# Nanobody edits against an HTH arsR-type domain-containing protein

The target is an HTH arsR-type domain-containing protein from Actinomycetes.

Target sequence: MSAAVTTPSRTIPADVLAASELLTALAFPLRLSIVALLDEHGSRCVHQLVDALGVPQPLVSQHLRVLRGAGLVTGVRRHREVDYRLVDGHVAHIVRDAIAHAGHRGTAAHPESTAHRENPEENA

Starting nanobody, numbered sequentially along its chain: QVQLQESGGGLVQAGGSLRLSCAASGSVSSLHLMGWYRQAPGKQREFVAISYGDDIVYAGSVKGRFTISRDNAKNTVYLQMNSLEPEDTAVYYCNVFGFLPHYWGQGTQVTVSA

Here is the predicted structure of the unmutated complex.
């Protein structure tokens, strides 16, 4: 038997479901890194992203397609390359805030965010 | 912080097989890329095979001959190398990446004699 509704009707806004899909698309470190690079530089082609991330081009291209399919990144064809950029400033703010929040939880004793931008050293 | 321990390299005749393994310890999860790169003398390091989430990517020169596999419970990645050729001679490096910097093993030598 159906039970009575226990509360006034509250619908999850359609925007909440879309936000969940956006966060799902961002839930990979490589995709967060791509967004951060696009935010920092304004736009980048695949080769520039490959050079900055040090991962193979097929992987970068695949994750760019995921970001584009999720509506987070757009591309403009220029000659033989596509220049990628974030669709708006909201995407950048979400990623910056997520990274900043994660840093606060792990680095209460660290003085500034610029301190974590040390030279990359490989643990080989 | 991530530490990598590689094993399995050696000398093998052309047509032979080797299996490399790399155990990662420290702050590593299934969200990290794990894979193999190699560097032959006088050449730049090149990717060989990568496992990242559900994705597996191979360099064209090794596709069909090499197989990467991963055990997330042990944070260990394997590279099964079959039908080895002299051109596969290189130092093979284990790689872990979640966010910069990349973490690298010390490398293991694979030598394929004619």
């Amino acid at each position: 038997m159906s039970a009575a509704v226990t509360t006034p009707s509250r619908t999850i806004p359609a925007d909440v479901l879309a936000a969940s899909e956006l966060l799902t698309a961002l839930a990979f470190p490589l995709r967060l890194s791509i967004v951060a690079l696009l935010d920092e530089h304004g736009s980048r082609c695949v080769h520039q992203l490959v050079d900055a991330l040090g991962v193979p081009q097929p992987l970068v291209s695949q994750h760019l397609r995921v970001l584009r399919g999720a509506g987070l990144v757009t591309g403009v064809r220029r000659h033989r390359e596509v220049d990628y950029r974030l669709v708006d400033g909201h995407v950048a703010h979400i990623v910056r805030d997520a990274i900043a929040h994660a840093g606060h939880r792990g680095t209460a004793a660290h003085p500034e965010s610029t301190a974590h931008r040390e030279n990359p050293e490989e643990n080989a | 912080q991530v530490q990598l321990q590689e094993s399995g390299g050696g000398l093998v005749q052309a047509g032979g097989s080797l299996r490399l393994s790399c155990a990662a310890s420290g702050s590593v999860s299934s969200l990290h890329l794990m894979g193999w790169y190699r560097q032959a003398p006088g050449k730049q390091r090149e990717f060989v095979a990568i496992s990242y989430g559900d994705d597996i990517v191979y360099a064209g020169s090794v596709k069909g001959r090499f197989t990467i596999s991963r055990d997330n419970a042990k944070n260990t990645v394997y590279l099964q190398m079959n039908s080895l050729e002299p051109e596969d001679t290189a130092v093979y490096y284990c790689n872990v990446f979640g966010f910069l910097p990349h973490y690298w093993g010390q490398g293991t030598q694979v030598t394929v004699s004619a």

All structures and effects described here come from a prediction model, and real binding may differ.

## Proline 101 to lysine

The first mutant changes proline 101 to lysine in CDR3, where the proline has no steady target contact. It ranks far better than the starting design and becomes the reference.

Lys101 has no steady contact either, but elsewhere the binder's Leu100 gains a backbone hydrogen bond to target Ser33, Phe99 reaches target Ala36, and Val57 meets target Leu59. Removing proline's backbone constraint may let the loop settle more closely.

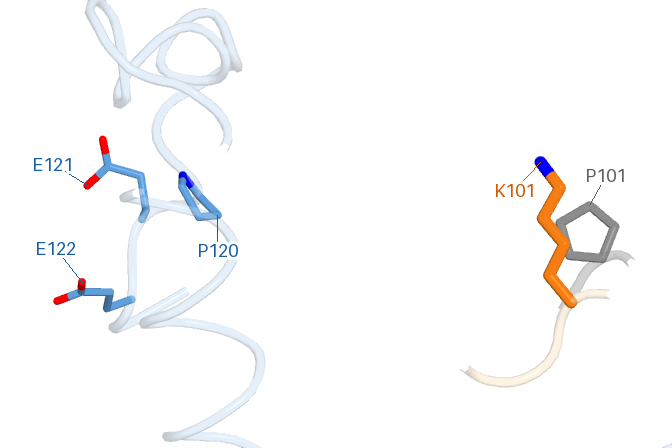
Proline 101 to lysine, with target Pro120, Glu121 and Glu122; the old side chain is gray, the new one orange and the target blue. Dashes in these pictures mark polar contacts in a single prediction; the description keeps to bonds found in a majority of the models.

## Leucine 100 to histidine

Leucine 100, in CDR3, becomes histidine. The leucine rests against target Ser33 and Leu37, and its backbone hydrogen-bonds to Ser33. The edit is predicted to be very damaging.

His100 touches the same residues but loses the hydrogen bond, and binder Leu33 leaves target Val55. A flat, polar ring probably fits this helix surface poorly.

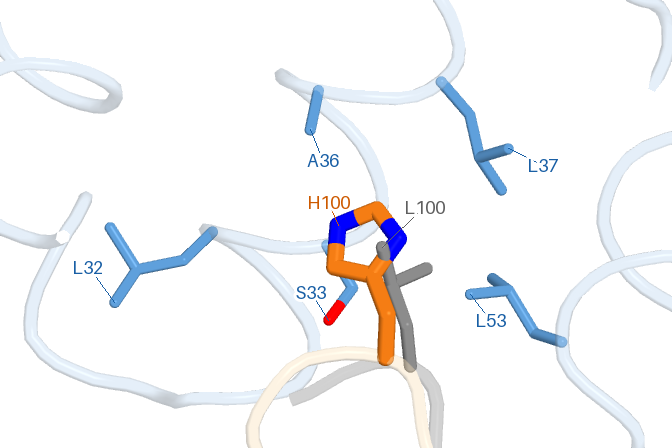
Leucine 100 to histidine, with target Ser33, Ala36 and Leu37.

## Leucine 100 to asparagine

This mutant changes leucine 100, the binder's contact with target Ser33 and Leu37, to asparagine. It is far inferior by the score.

The model cannot place it reliably on the target. Asparagine is close to leucine in size, so its polar amide is the likely difficulty beside nonpolar Leu37.

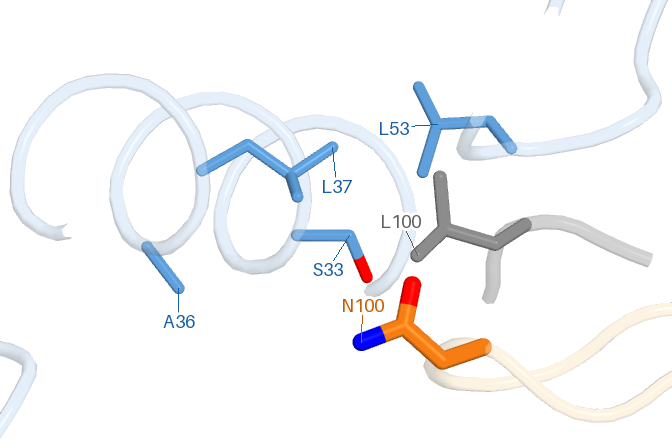
Leucine 100 to asparagine, with target Ser33, Ala36, Leu37 and Leu53.

## Histidine 102 to asparagine

Histidine 102, a CDR3 residue that hydrogen-bonds to the backbone of target Leu53 and Gly54, becomes asparagine. The mutant ranks much worse.

Asn102 keeps only the bond to Leu53, and binder Leu31 loses target Phe28. The shorter side chain may lack the reach to serve both backbone positions where the target's helix ends.

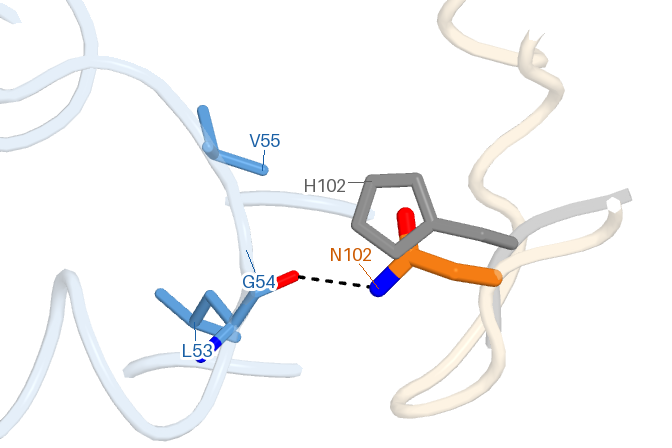
Histidine 102 to asparagine, with target Leu53, Gly54 and Val55.

## Phenylalanine 99 to serine

The edit is phenylalanine 99 to serine, in CDR3. The ring lies against target Leu32, Ser33, Ala36 and Ile99. The change is predicted to be severely damaging.

No dependable pose emerges. Serine is small and polar, and presumably leaves this mostly hydrophobic patch uncovered.

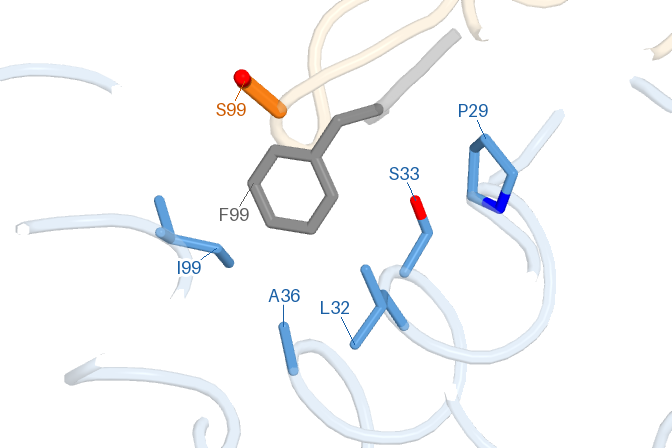
Phenylalanine 99 to serine, with target Leu32, Ser33, Ala36 and Ile99.

## Phenylalanine 99 to asparagine

Here phenylalanine 99, which covers target Leu32, Ser33, Ala36 and Ile99, becomes asparagine. By the score, the mutant is far inferior.

Its placement is again uncertain. Asparagine adds some bulk over serine, but neither supplies the broad nonpolar face this patch seems to need.

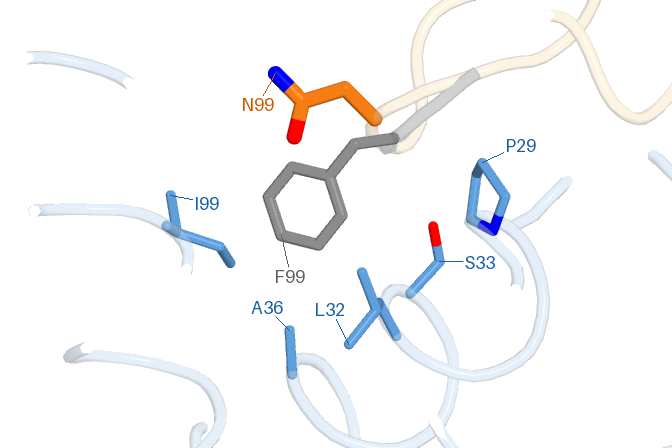
Phenylalanine 99 to asparagine, laid onto the reference pose, with target Leu32, Ser33, Ala36 and Ile99.

## Histidine 102 to proline

This mutant changes histidine 102, hydrogen-bonded to the backbone of target Leu53 and Gly54, to proline. It ranks far below the reference.

Pro102 touches both residues but cannot donate a hydrogen bond. Other contacts shift: binder Asn95 now bonds to the Gly54 backbone and the Phe99 backbone to target Ser33, while binder Leu31, Leu33 and Asp55 lose target Phe28, Val55 and Gln62, respectively. The gains apparently do not replace histidine's anchoring.

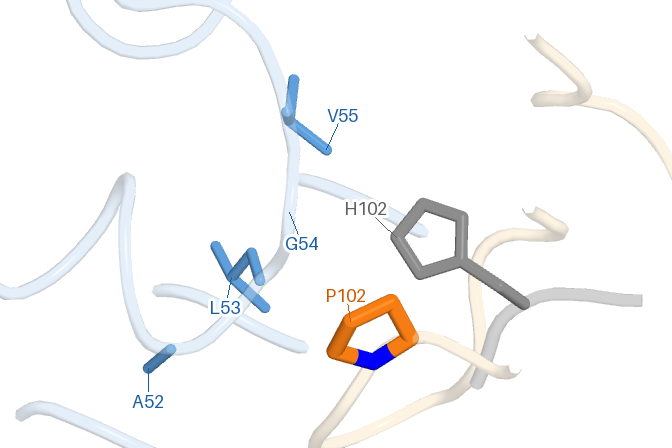
Histidine 102 to proline, with target Leu53, Gly54 and Val55.

## Phenylalanine 97 to isoleucine

Phenylalanine 97, whose ring extends from CDR3 to target Leu30, Ser33 and Val55, becomes isoleucine. The mutant ranks worse.

Ile97 retains only Val55. Binder Leu33 also loses that residue, and Val57 loses target Leu59. Hydrophobic character alone seems insufficient without the ring's span.

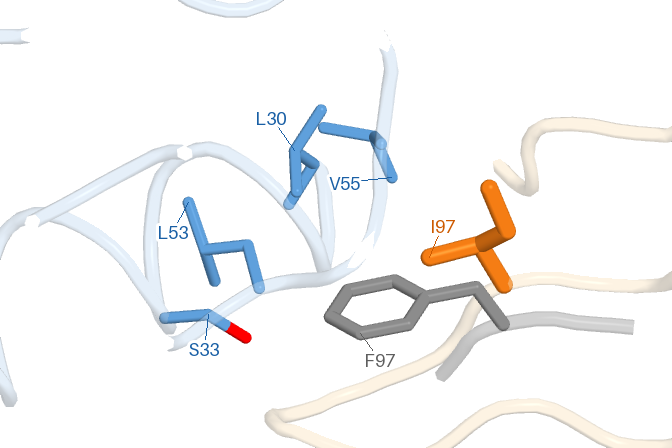
Phenylalanine 97 to isoleucine, with target Leu30, Ser33, Leu53 and Val55.

## Leucine 100 to tyrosine

The edit is leucine 100 to tyrosine. The leucine contacts target Ser33 and Leu37 and bonds to Ser33 through its backbone. The predicted damage is large.

Tyr100 adds target Ala36 and a hydrogen bond to the Leu37 backbone, but gives up the bond to Ser33. Binder Phe97 also loses Ser33, and Leu31 loses target Phe28. The larger ring may make its new contacts by displacing the loop.

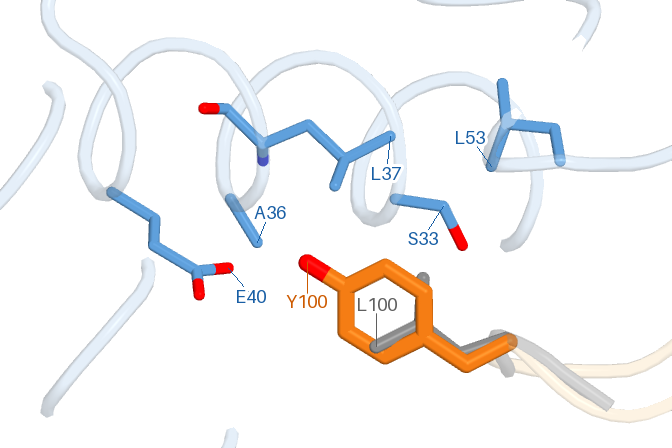
Leucine 100 to tyrosine, with the reference laid onto the new pose, beside target Ser33, Ala36, Leu37 and Glu40.

## Leucine 31 to asparagine

In CDR1, leucine 31 becomes asparagine. The leucine leans on target Phe28 and Pro29. This edit is predicted to be advantageous, and the mutant becomes the reference.

Asn31 keeps Phe28, releases Pro29 and hydrogen-bonds to the backbone of target Ala27. A small polar side chain probably suits this spot because a backbone partner is within reach.

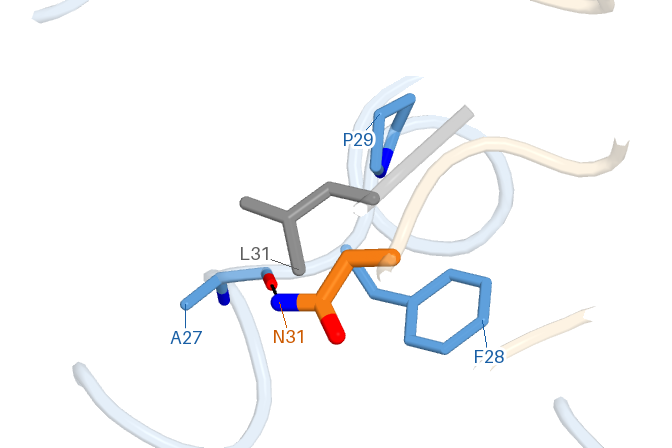
Leucine 31 to asparagine, with target Ala27, Phe28 and Pro29.

## Tyrosine 52 to leucine and leucine 100 to tryptophan

This mutant combines tyrosine 52 to leucine with leucine 100 to tryptophan. Tyr52, in CDR2, touches target Phe28, Leu59, Gln62 and His63 and hydrogen-bonds to Gln62, while Leu100 holds target Ser33 and Leu37. Together the edits rank far worse.

Leu52 keeps only Phe28 and His63. Trp100 preserves the backbone bond to Ser33 and rests on target Ala36 and Leu37, and binder Leu33 loses target Leu30. Reduced coverage at 52 or extra bulk at 100 could be responsible, and the two cannot be separated.

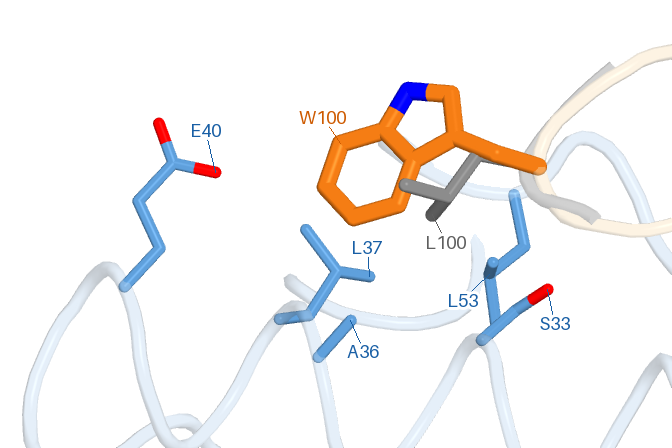
Leucine 100 to tryptophan in the double mutant, with target Ser33, Ala36, Leu37 and Glu40.

## Leucine 100 to isoleucine

Leucine 100, set against target Ser33 and Leu37, becomes its isomer isoleucine. The mutant is inferior by the score.

Ile100 keeps those contacts and the backbone hydrogen bond to Ser33, so the contacts do not explain the drop. Branching closer to the backbone may fit the loop less well.

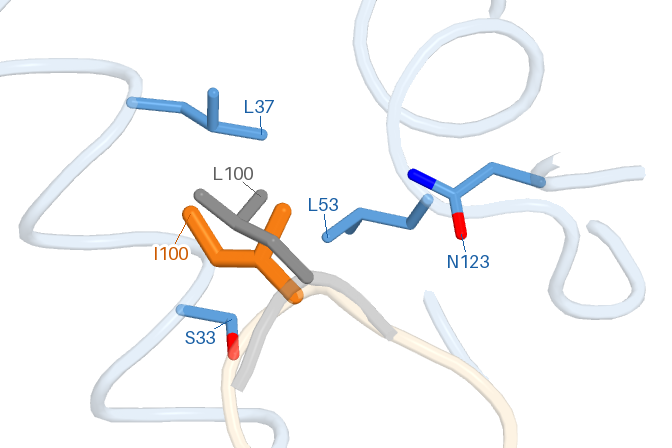
Leucine 100 to isoleucine, with the reference laid onto the new pose, beside target Ser33, Leu37 and Leu53.

## Leucine 100 to asparagine, with Asn31 present

The edit leucine 100 to asparagine recurs, now in the reference carrying Asn31. Leu100 still meets target Ser33 and Leu37. The mutant ranks much worse.

Once more the model finds no trustworthy arrangement. The added CDR1 hydrogen bond apparently cannot offset a polar side chain here.

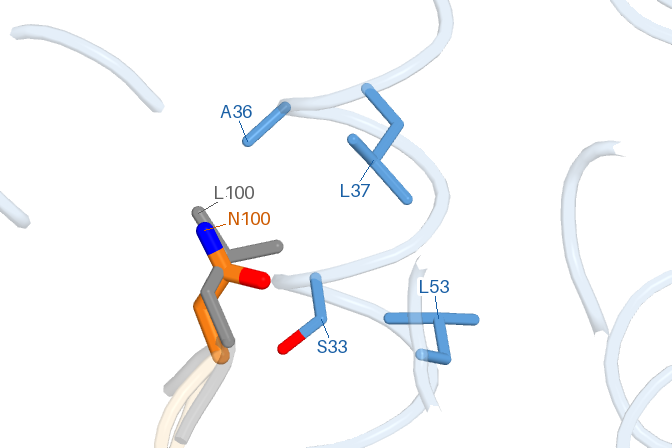
Leucine 100 to asparagine in the Asn31 background, with target Ser33, Ala36, Leu37 and Leu53.

## Asparagine 31 to threonine and tyrosine 52 to glutamate

The edits are asparagine 31 to threonine and tyrosine 52 to glutamate. Asn31 touches target Phe28 and bonds to the Ala27 backbone, while Tyr52 spans target Phe28, Leu59, Gln62 and His63. The pair is predicted to be tolerated, ranking about level, and the reference stays.

Thr31 reproduces asparagine's contacts. Glu52 touches target Phe28, Leu30 and His63, and hydrogen-bonds to His63 instead of Gln62. Binder Ile50 and Val57 lose target Leu59, and Leu33 loses Leu30. The new polar contact may balance the lost packing, though neither edit is tested alone.

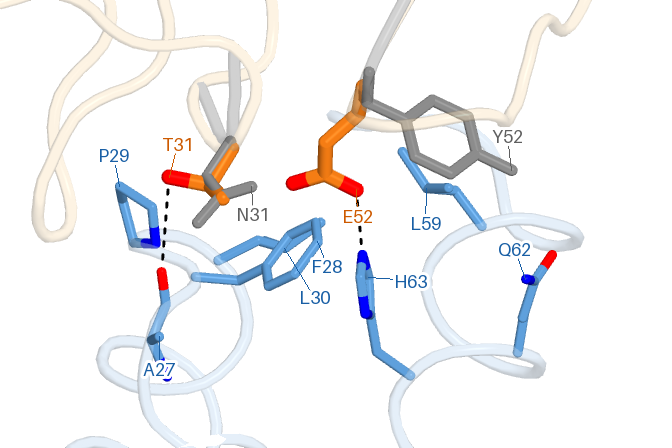
Asparagine 31 to threonine and tyrosine 52 to glutamate, with target Ala27, Phe28, Leu30, Gln62 and His63.

## Serine 30 to arginine and valine 57 to leucine

This mutant pairs serine 30 to arginine, in CDR1, with valine 57 to leucine, in CDR2. Ser30 has no steady target contact, and Val57 touches target Leu59. The mutant is superior by the score, and both edits pass into the reference.

Arg30 likewise finds no steady partner, whereas Leu57 covers target Pro56, Pro58 and Leu59. Fuller hydrophobic packing is a plausible reason, but the gain cannot be assigned to either edit alone.

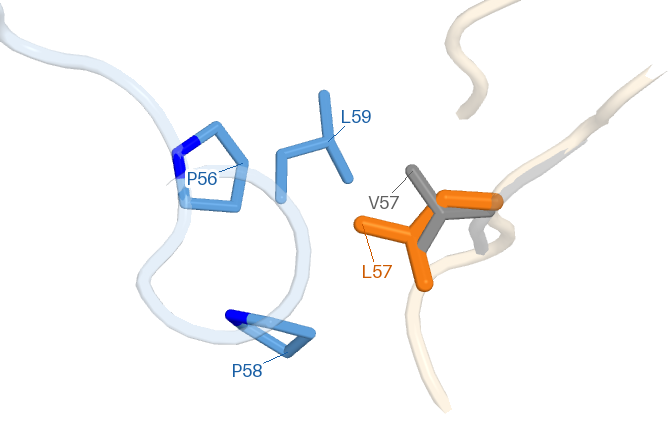
Valine 57 to leucine in the double mutant, with target Pro56, Pro58 and Leu59.

## Phenylalanine 97 to aspartate

Phenylalanine 97, now in contact with target Leu30, Ser33, Leu53 and Val55, becomes aspartate. The edit is predicted to be very damaging.

The model does not settle on a pose. Like isoleucine, aspartate lacks the ring's reach, and it probably also pays for bringing a charge into a nonpolar site.

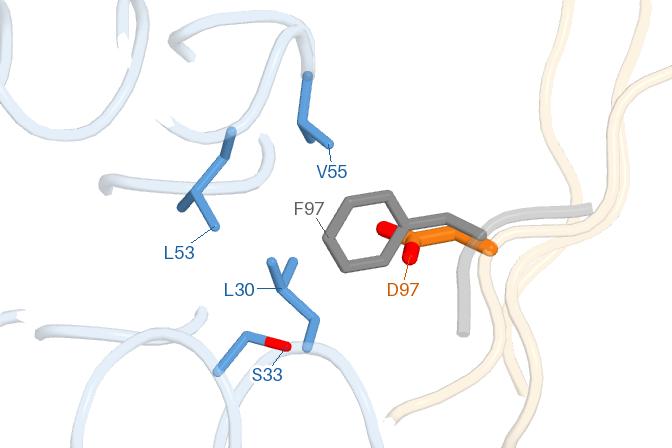
Phenylalanine 97 to aspartate, laid onto the reference pose, with target Leu30, Ser33, Leu53 and Val55.

## What the predictions favor

The best design carries Arg30, Asn31, Leu57 and Lys101. It ranks far better than the start, and its interface is predicted with confidence.

Final sequence: QVQLQESGGGLVQAGGSLRLSCAASGSVSRNHLMGWYRQAPGKQREFVAISYGDDILYAGSVKGRFTISRDNAKNTVYLQMNSLEPEDTAVYYCNVFGFLKHYWGQGTQVTVSA

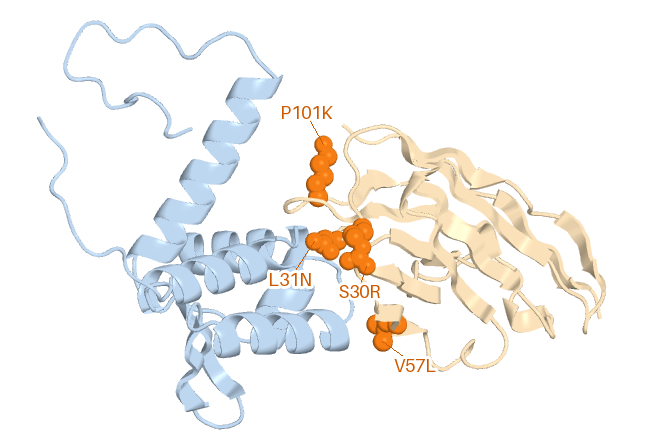
The final complex, with the target pale blue, the binder pale orange and the side chains that differ from the start as orange spheres.

The predictions favor a hydrophobic CDR3 core. The binder's Phe97 and Phe99 supply large rings against the target's Leu30, Leu32, Ala36, Leu53, Val55 and Ile99. Leucine outranks every replacement tried at 100, where it meets target Leu37 and bonds through its backbone to Ser33. His102 anchors the backbone of target Leu53 and Gly54, and beside it lysine is preferred to proline at 101, possibly for loop flexibility.

Around this core, the model favors a small hydrogen-bonding residue at binder position 31, facing target Ala27, and nonpolar cover from Phe47, Ile50 and Leu57 over target Pro56, Pro58 and Leu59. Tyr52 reaches target Phe28 and Gln62, although glutamate is tolerated there alongside Thr31.

The predictions argue against smaller or polar side chains at 97 and 99, polar, aromatic or beta-branched ones at 100, and replacements at 102 that give up histidine's backbone bonds.